# Designing a nanobody against a Spirochaetaceae acylphosphatase

Target, acylphosphatase from a Spirochaetaceae bacterium: MDEKPVKAFTATVTGRVQGVGFRFSTQRKAKELGLSGFVQNRMDGAVRVVAEGNPEALSLLATWLSKGPPGAFVRNVHIENHQPHGSYNGFTVEF

Starting nanobody, numbered sequentially along its chain: QVQLVESGGGSVQAGGSLRLSCAASGQTSSIKLVGWFRQAPGKEREGVAALIPDLDIPYYADSVKGRFTVSLDNAKNTVYLQMNSLKPEDTALYYCAAARSATINRIRESDFDYWGQGTQVTVSA

Modelled complex:
Amino acid sequence: MDEKPVKAFTATVTGRVQGVGFRFSTQRKAKELGLSGFVQNRMDGAVRVVAEGNPEALSLLATWLSKGPPGAFVRNVHIENHQPHGSYNGFTVEF
Amino acid sequence: QVQLVESGGGSVQAGGSLRLSCAASGQTSSIKLVGWFRQAPGKEREGVAALIPDLDIPYYADSVKGRFTVSLDNAKNTVYLQMNSLKPEDTALYYCAAARSATINRIRESDFDYWGQGTQVTVSA
């Protein structure tokens, strides 16, 4: 693999998305896709996902976030692109 | 202010293909999402496909997955909709739309700020 473009986004996931295993499931999916970053619950009830890696993997994560785990009801997934930070060690659940 | 101009519509037999274009001008750096909508006679306008230009992340309605592909030419500020395996039910007026923020899990009219005039696609049996 001679070239590996790295992109990054922050997704804000709204709906019935806290208390349903969303963060754990997101971490599992992101690790499966080889992405780095983190997921955290927000005080307003949203889930925030910061992800960096291969653009195809990012697209798959975004698609997955639109559904979430069983028990979730995803209303909106808002995506903001940004420059990769490059310092994340794996994909973590943050508080 | 952003202006959007669609082109490439026309008539084709079922099973055929068409490529629609959406040329953007004006303050195009503010565009975070580009979408395609369609409106068949007697129906409400529905979302077909969308693309986050900065990430090249596409999203499709279930009715067109596998048949339609959205893509971007950054140099020309132009988004394309490649429509393959066309069916008579794809007959509609197709609109290009753009938004200043990217919400991707649904392709809803209310999320889009700028609209083109539309280009007609007619698919005969």

All structures and binding outcomes here are predictions from modeling, not measurements.

## 1. Ile52Leu/Ala102Val

The starting nanobody is our reference. Its Ile52, in CDR2, rests against target Ile79, while the backbone of Ala102, in CDR3, hydrogen-bonds to target His78 and Ile79. Should Ile52Leu/Ala102Val be considered a downgrade?

Result: Yes, a large predicted downgrade. The mutant has no reliable pose. Valine's branch may crowd the backbone pairing, but either mutation could be responsible.

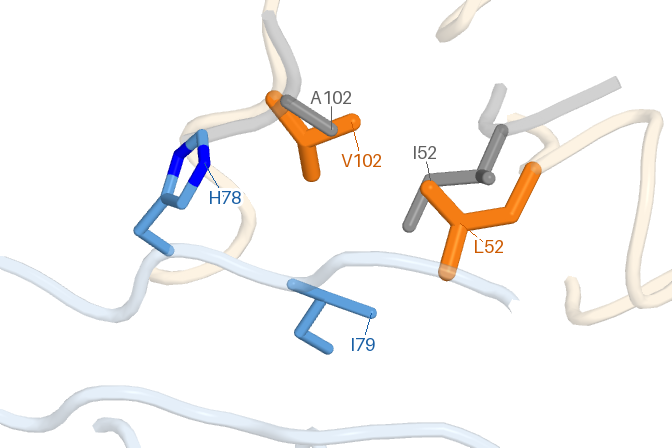
Ile52Leu/Ala102Val near target His78 and Ile79, with old side chains gray, new ones orange and target residues blue. In every panel, a dashed line is a polar contact in that particular model; a bond that most other predictions lack is treated as absent in the text.

## 2. Asn105Tyr

Asn105, in CDR3, touches target Ser66, Asn76 and Val77 and hydrogen-bonds to the backbone of Arg75 and Val77. Is Asn105Tyr likely to harm binding?

Result: Yes, it is predicted to be very harmful, and no convincing complex emerges. A small amide can satisfy backbone groups at a strand's edge, a job that a bulky ring probably cannot take over.

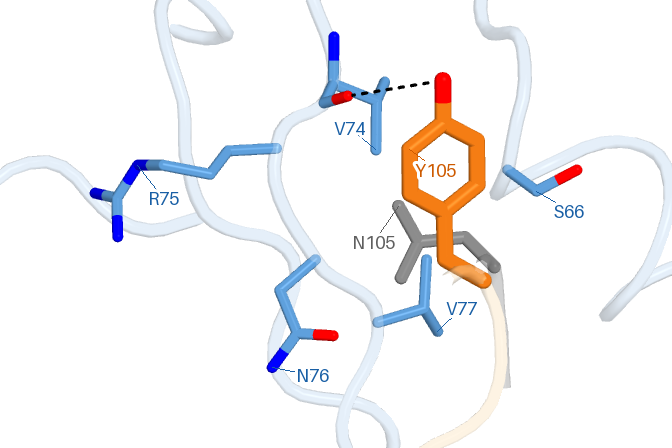
Asn105Tyr with target Ser66 and Val74 through Val77.

## 3. Arg106Lys

Arg106, in CDR3, only grazes target Arg75. Suppose someone swaps in lysine. Would that be an upgrade?

Result: No, the prediction is more of a wash, so the reference stands. Lysine makes no lasting target contact. It preserves a long, positive side chain, which may be all this position needs here.

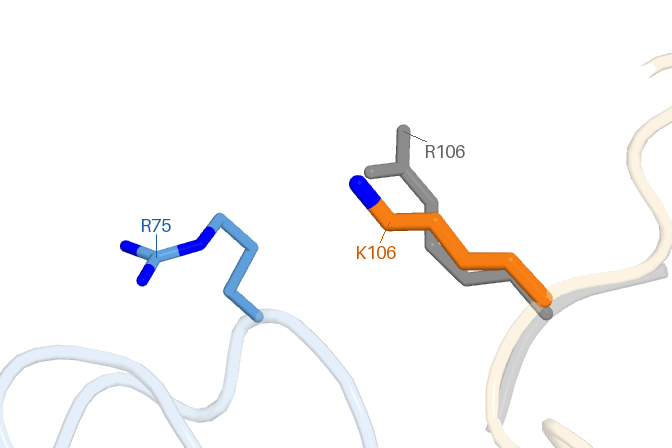
Arg106Lys beside target Arg75.

## 4. Ala102Pro

Ala102 uses its backbone to hold target His78 and Ile79. Should Ala102Pro be counted as a step down from the reference?

Result: Yes, a predicted step down, with an uncertain pose. Proline lacks an amide hydrogen and restricts the backbone, both of which could disturb pairing with the target strand.

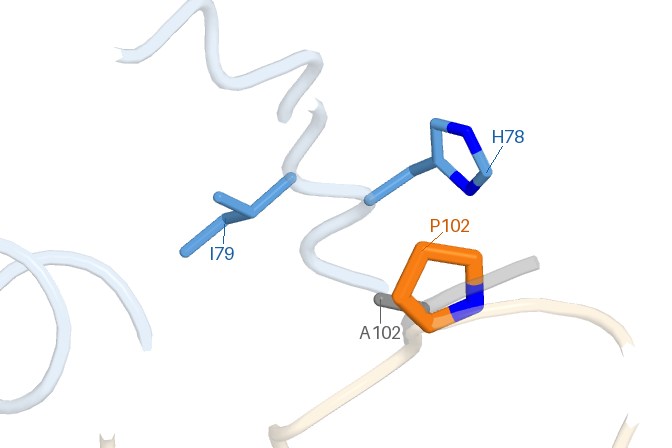
Ala102Pro beside target His78 and Ile79.

## 5. Arg106Gly

Arg106 still has only its glancing contact with target Arg75. Is removing the side chain with Arg106Gly likely to hurt binding?

Result: Yes, it is likely harmful, and the model cannot place the mutant reliably. So faint a contact hardly explains the loss. Since lysine is tolerated, the missing charge or glycine's extra flexibility may be the cause.

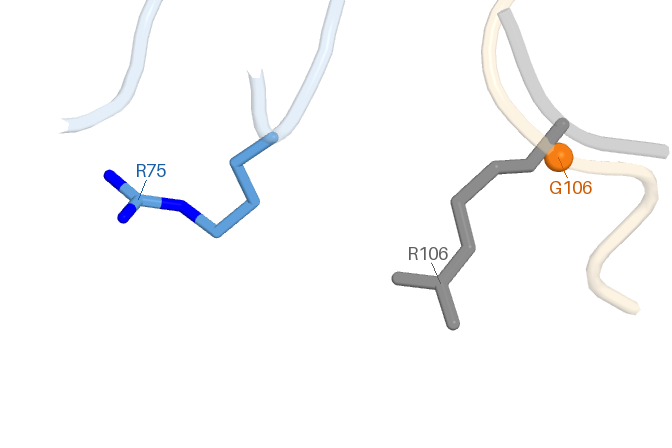
Arg106Gly beside target Arg75.

## 6. Thr103Ile

Thr103, in CDR3, leans on target Asn76. Suppose isoleucine takes its place. Would binding improve?

Result: Yes, a predicted upgrade, and this mutant becomes the reference. Ile103 keeps the Asn76 contact, although binder Ala102 loses its hydrogen bond to target His78. Isoleucine retains threonine's strand-friendly branching and adds nonpolar surface, which may cover the target strand better.

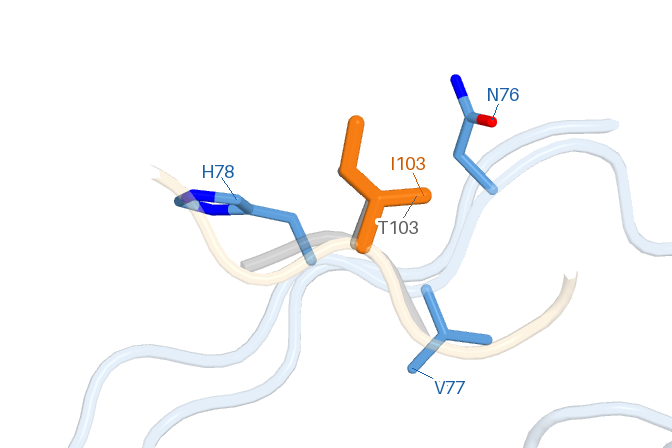
Thr103Ile with target Asn76, Val77 and His78.

## 7. Ser101Lys

Ser101, in CDR3, just brushes target His78. Should Ser101Lys be considered a downgrade from the new reference?

Result: No, it is a predicted upgrade and is carried forward. Lys101 lies against His78. Its long hydrocarbon stem probably reaches a ring surface that serine is too short to cover.

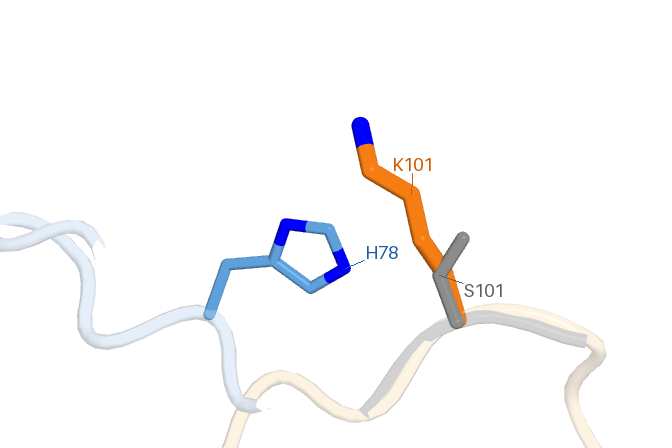
Ser101Lys beside target His78.

## 8. Ser30Thr/Ile52Tyr

Ser30, in CDR1, has no consistent target contact, and Ile52 sits against target Ile79. Is Ser30Thr/Ile52Tyr likely to be harmful?

Result: No, it is likely beneficial, and both mutations join the reference. Tyr52 keeps the Ile79 contact and adds a hydrogen bond to target Asn81. Nearby, binder Asp54 gains a backbone hydrogen bond with target Lys7, and binder Leu55 trades Asn81 for Pro55 and Leu58 on the target helix. Thr30 stays clear of the target, so tyrosine is the likelier contributor, though neither mutation is tested alone.

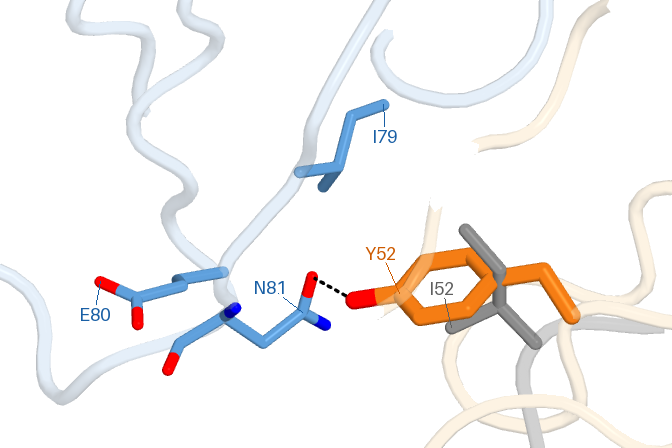
Ile52Tyr with target Ile79, Glu80 and Asn81.

## 9. Ile57Tyr/Ile104Leu

Ile57, in CDR2, touches Ser59 on the target helix. Ile104, in CDR3, nestles among target Ala62, Val77 and Ile79, pairing its backbone with that of Val77. Would swapping in Ile57Tyr/Ile104Leu be an upgrade?

Result: No, a steep predicted downgrade, with no trustworthy pose. Tyrosine may be too large beside the helix, or leucine may fit poorly between helix and strand. This mutant cannot separate the two.

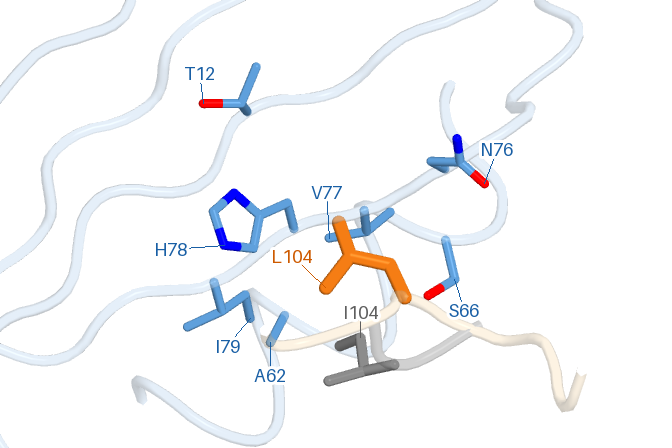
Ile104Leu laid onto the reference's pose, near target Ala62, Val77 and Ile79.

## 10. Ala102Ile

Ala102 now holds the target through backbone pairing with Ile79. Should Ala102Ile be considered a downgrade?

Result: Yes, a severe one in the prediction, and the binding arrangement becomes uncertain. Together with the proline and valine mutants, this suggests that close backbone pairing leaves little room for a larger or more constrained residue.

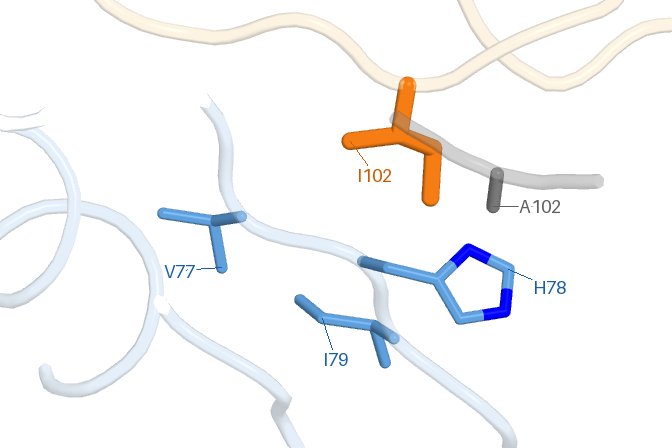
Ala102Ile with target Val77, His78 and Ile79.

## 11. Ile103Thr

Ile103 rests on target Asn76. Is restoring the original residue with Ile103Thr likely to harm binding?

Result: Yes, the predicted harm is large, and no dependable pose is found. This supports the value of nonpolar bulk here. The starting design does dock with threonine, so the later mutations may have made the interface more reliant on isoleucine.

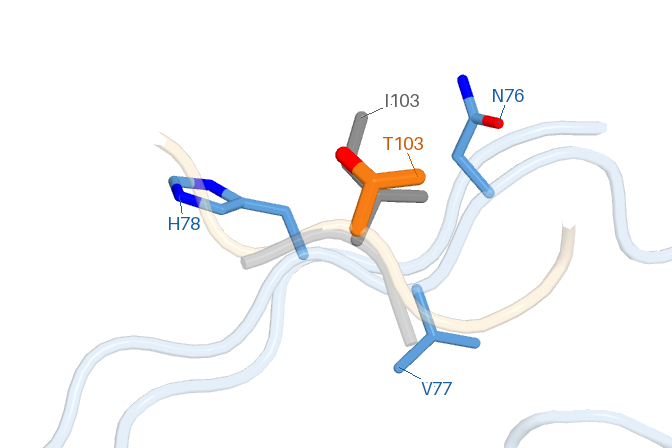
Ile103Thr laid onto the reference's pose, with target Asn76, Val77 and His78.

## 12. Tyr52Phe/Ile103Val

Tyr52 touches target Ile79 and hydrogen-bonds to Asn81, while Ile103 contacts target Asn76. Suppose both are trimmed, giving Tyr52Phe/Ile103Val. Would that be an upgrade?

Result: No, a large predicted downgrade. Phe52 still meets Ile79 and Val103 still meets Asn76, but phenylalanine has no hydroxyl to offer Asn81. Binder Asp54 bonds to Asn81 instead, apparently without making up the difference. The missing hydroxyl, the smaller surface at 103, or both may be responsible.

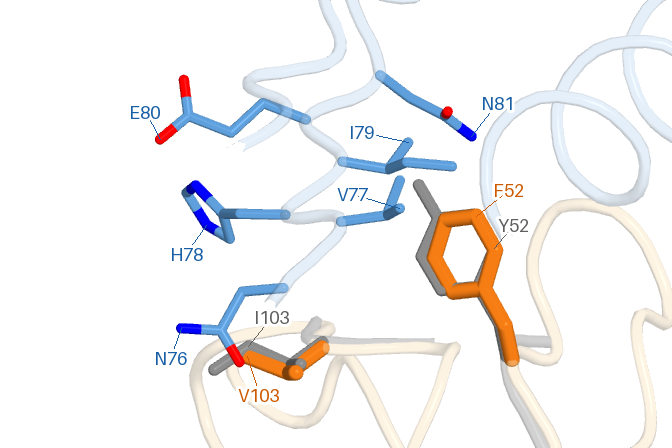
Tyr52Phe/Ile103Val along the target strand from Asn76 to Asn81.

## 13. Asp54Glu

Asp54, in CDR2, has a backbone hydrogen bond with target Lys7 and touches Asn81. Should Asp54Glu be considered a downgrade from the reference?

Result: No, a predicted upgrade, and it becomes the reference. Glu54 keeps those contacts and forms a salt bridge with Lys7. The extra methylene probably brings the same negative charge within reach of the lysine.

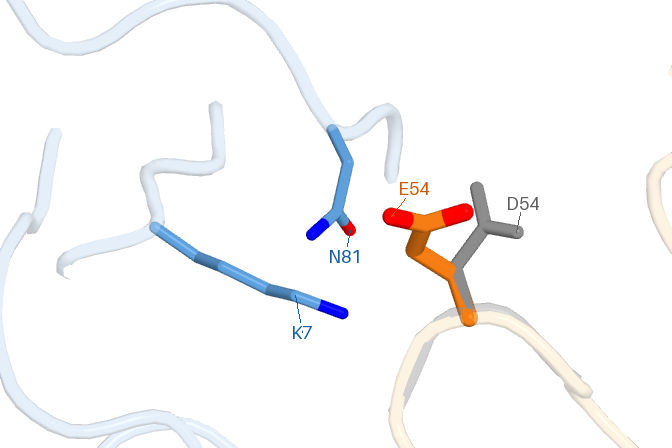
Asp54Glu with target Lys7 and Asn81.

## 14. Ile103Ser

In this reference, Ile103 lies across target Asn76 and His78. Is Ile103Ser likely to hurt binding?

Result: Yes, it is expected to hurt badly, and the pose is unreliable. Serine gives up both branching and nonpolar surface. As with threonine, a small polar residue probably covers too little of the strand.

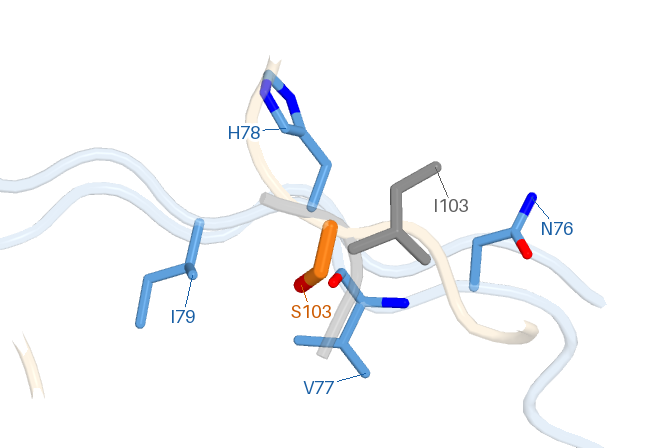
Ile103Ser laid onto the reference's pose, with target Asn76 through Ile79.

## 15. Arg106Glu

Arg106 now rests against target Asn76 and hydrogen-bonds to it. Suppose someone reverses its charge with Arg106Glu. Would that be an upgrade?

Result: No, a predicted downgrade. Glu106 makes no stable target contact. Binder Arg108 steps in, hydrogen-bonding to target Asn76 and the Arg75 backbone, but binder Glu54 loses its salt bridge with target Lys7. With lysine tolerated and glycine and glutamate both worse, a long positive residue appears to be preferred, perhaps partly for how it sets the loop.

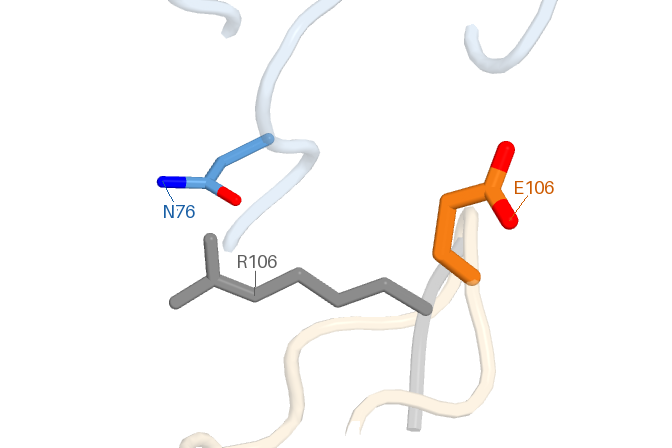
Arg106Glu beside target Asn76.

## 16. Tyr52Ile/Ile104Leu

Tyr52 contacts target Ile79 and hydrogen-bonds to Asn81, including its backbone. Ile104 touches target Ala62 and Val77 and pairs with the Val77 backbone. Should Tyr52Ile/Ile104Leu be considered a downgrade?

Result: Yes, a large predicted downgrade. Ile52 retains only the Ile79 contact, and Leu104 only the backbone pairing. Binder Glu54 gives up its salt bridge with target Lys7 and hydrogen-bonds to Asn81. Binder Leu55 leaves the target helix for Asn81, while binder Ile57 picks up target Phe9. This partial return to the starting arrangement suggests that tyrosine helps position CDR2, but leucine's lost packing could matter too.

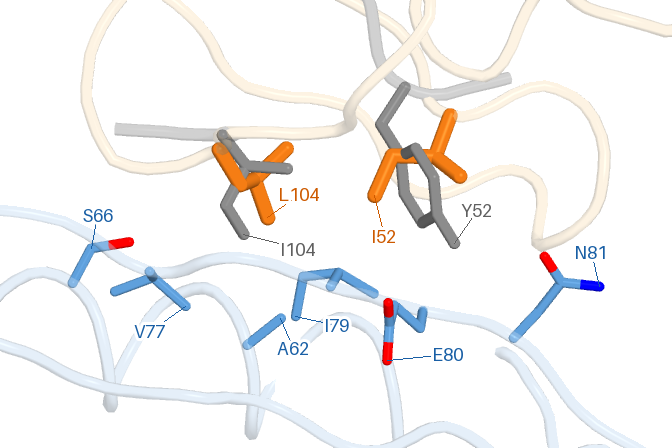
Tyr52Ile/Ile104Leu near target Ala62, Val77, Ile79 and Asn81.

## What this target wants from a binder

The best design is the reference from mutant 13, carrying Ser30Thr/Ile52Tyr/Asp54Glu/Ser101Lys/Thr103Ile. It has a confidently modeled interface and is predicted to bind far better than the start.

Final nanobody: QVQLVESGGGSVQAGGSLRLSCAASGQTSTIKLVGWFRQAPGKEREGVAALYPELDIPYYADSVKGRFTVSLDNAKNTVYLQMNSLKPEDTALYYCAAARKAIINRIRESDFDYWGQGTQVTVSA

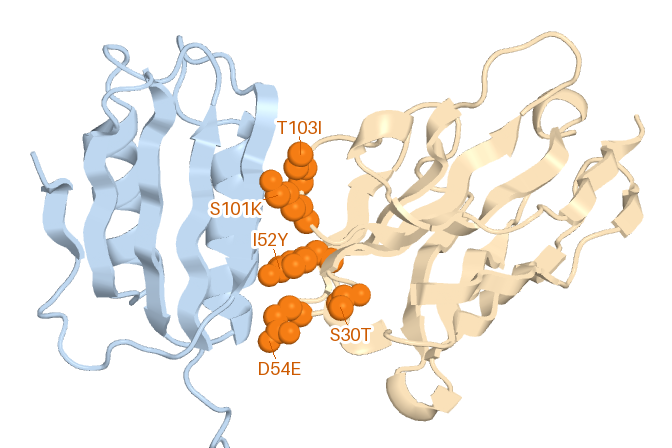
The final complex, with the target pale blue, the binder pale orange and side chains that differ from the start as orange spheres.

The predictions favor a CDR3 that runs along the target strand from Arg75 to Ile79. Binder Ala102 and Ile104 supply the backbone pairing, with alanine staying small and isoleucine tucking against target Ala62 and Val77. Binder position 105 favors a compact amide that bonds to the target backbone. Over the strand, the nonpolar bulk of binder Ile103 and the long stem of Lys101 cover target Asn76 and His78, while position 106 prefers a long positive side chain.

In CDR2, the predictions favor tyrosine at 52, with a ring for target Ile79 and a hydroxyl for Asn81, and glutamate at 54 to reach target Lys7. Binder Leu55 adds nonpolar contact with target Phe9, Pro55 and Leu58, and binder Ile57 meets target Ser59.

The predictions argue against proline or bulk at binder position 102, small polar residues at 103, tyrosine at 105, and glycine or glutamate at 106. Leucine at 104, tyrosine at 57 and replacements for Tyr52 also warrant caution, though each fares poorly only in a double mutant, where its own effect is unresolved.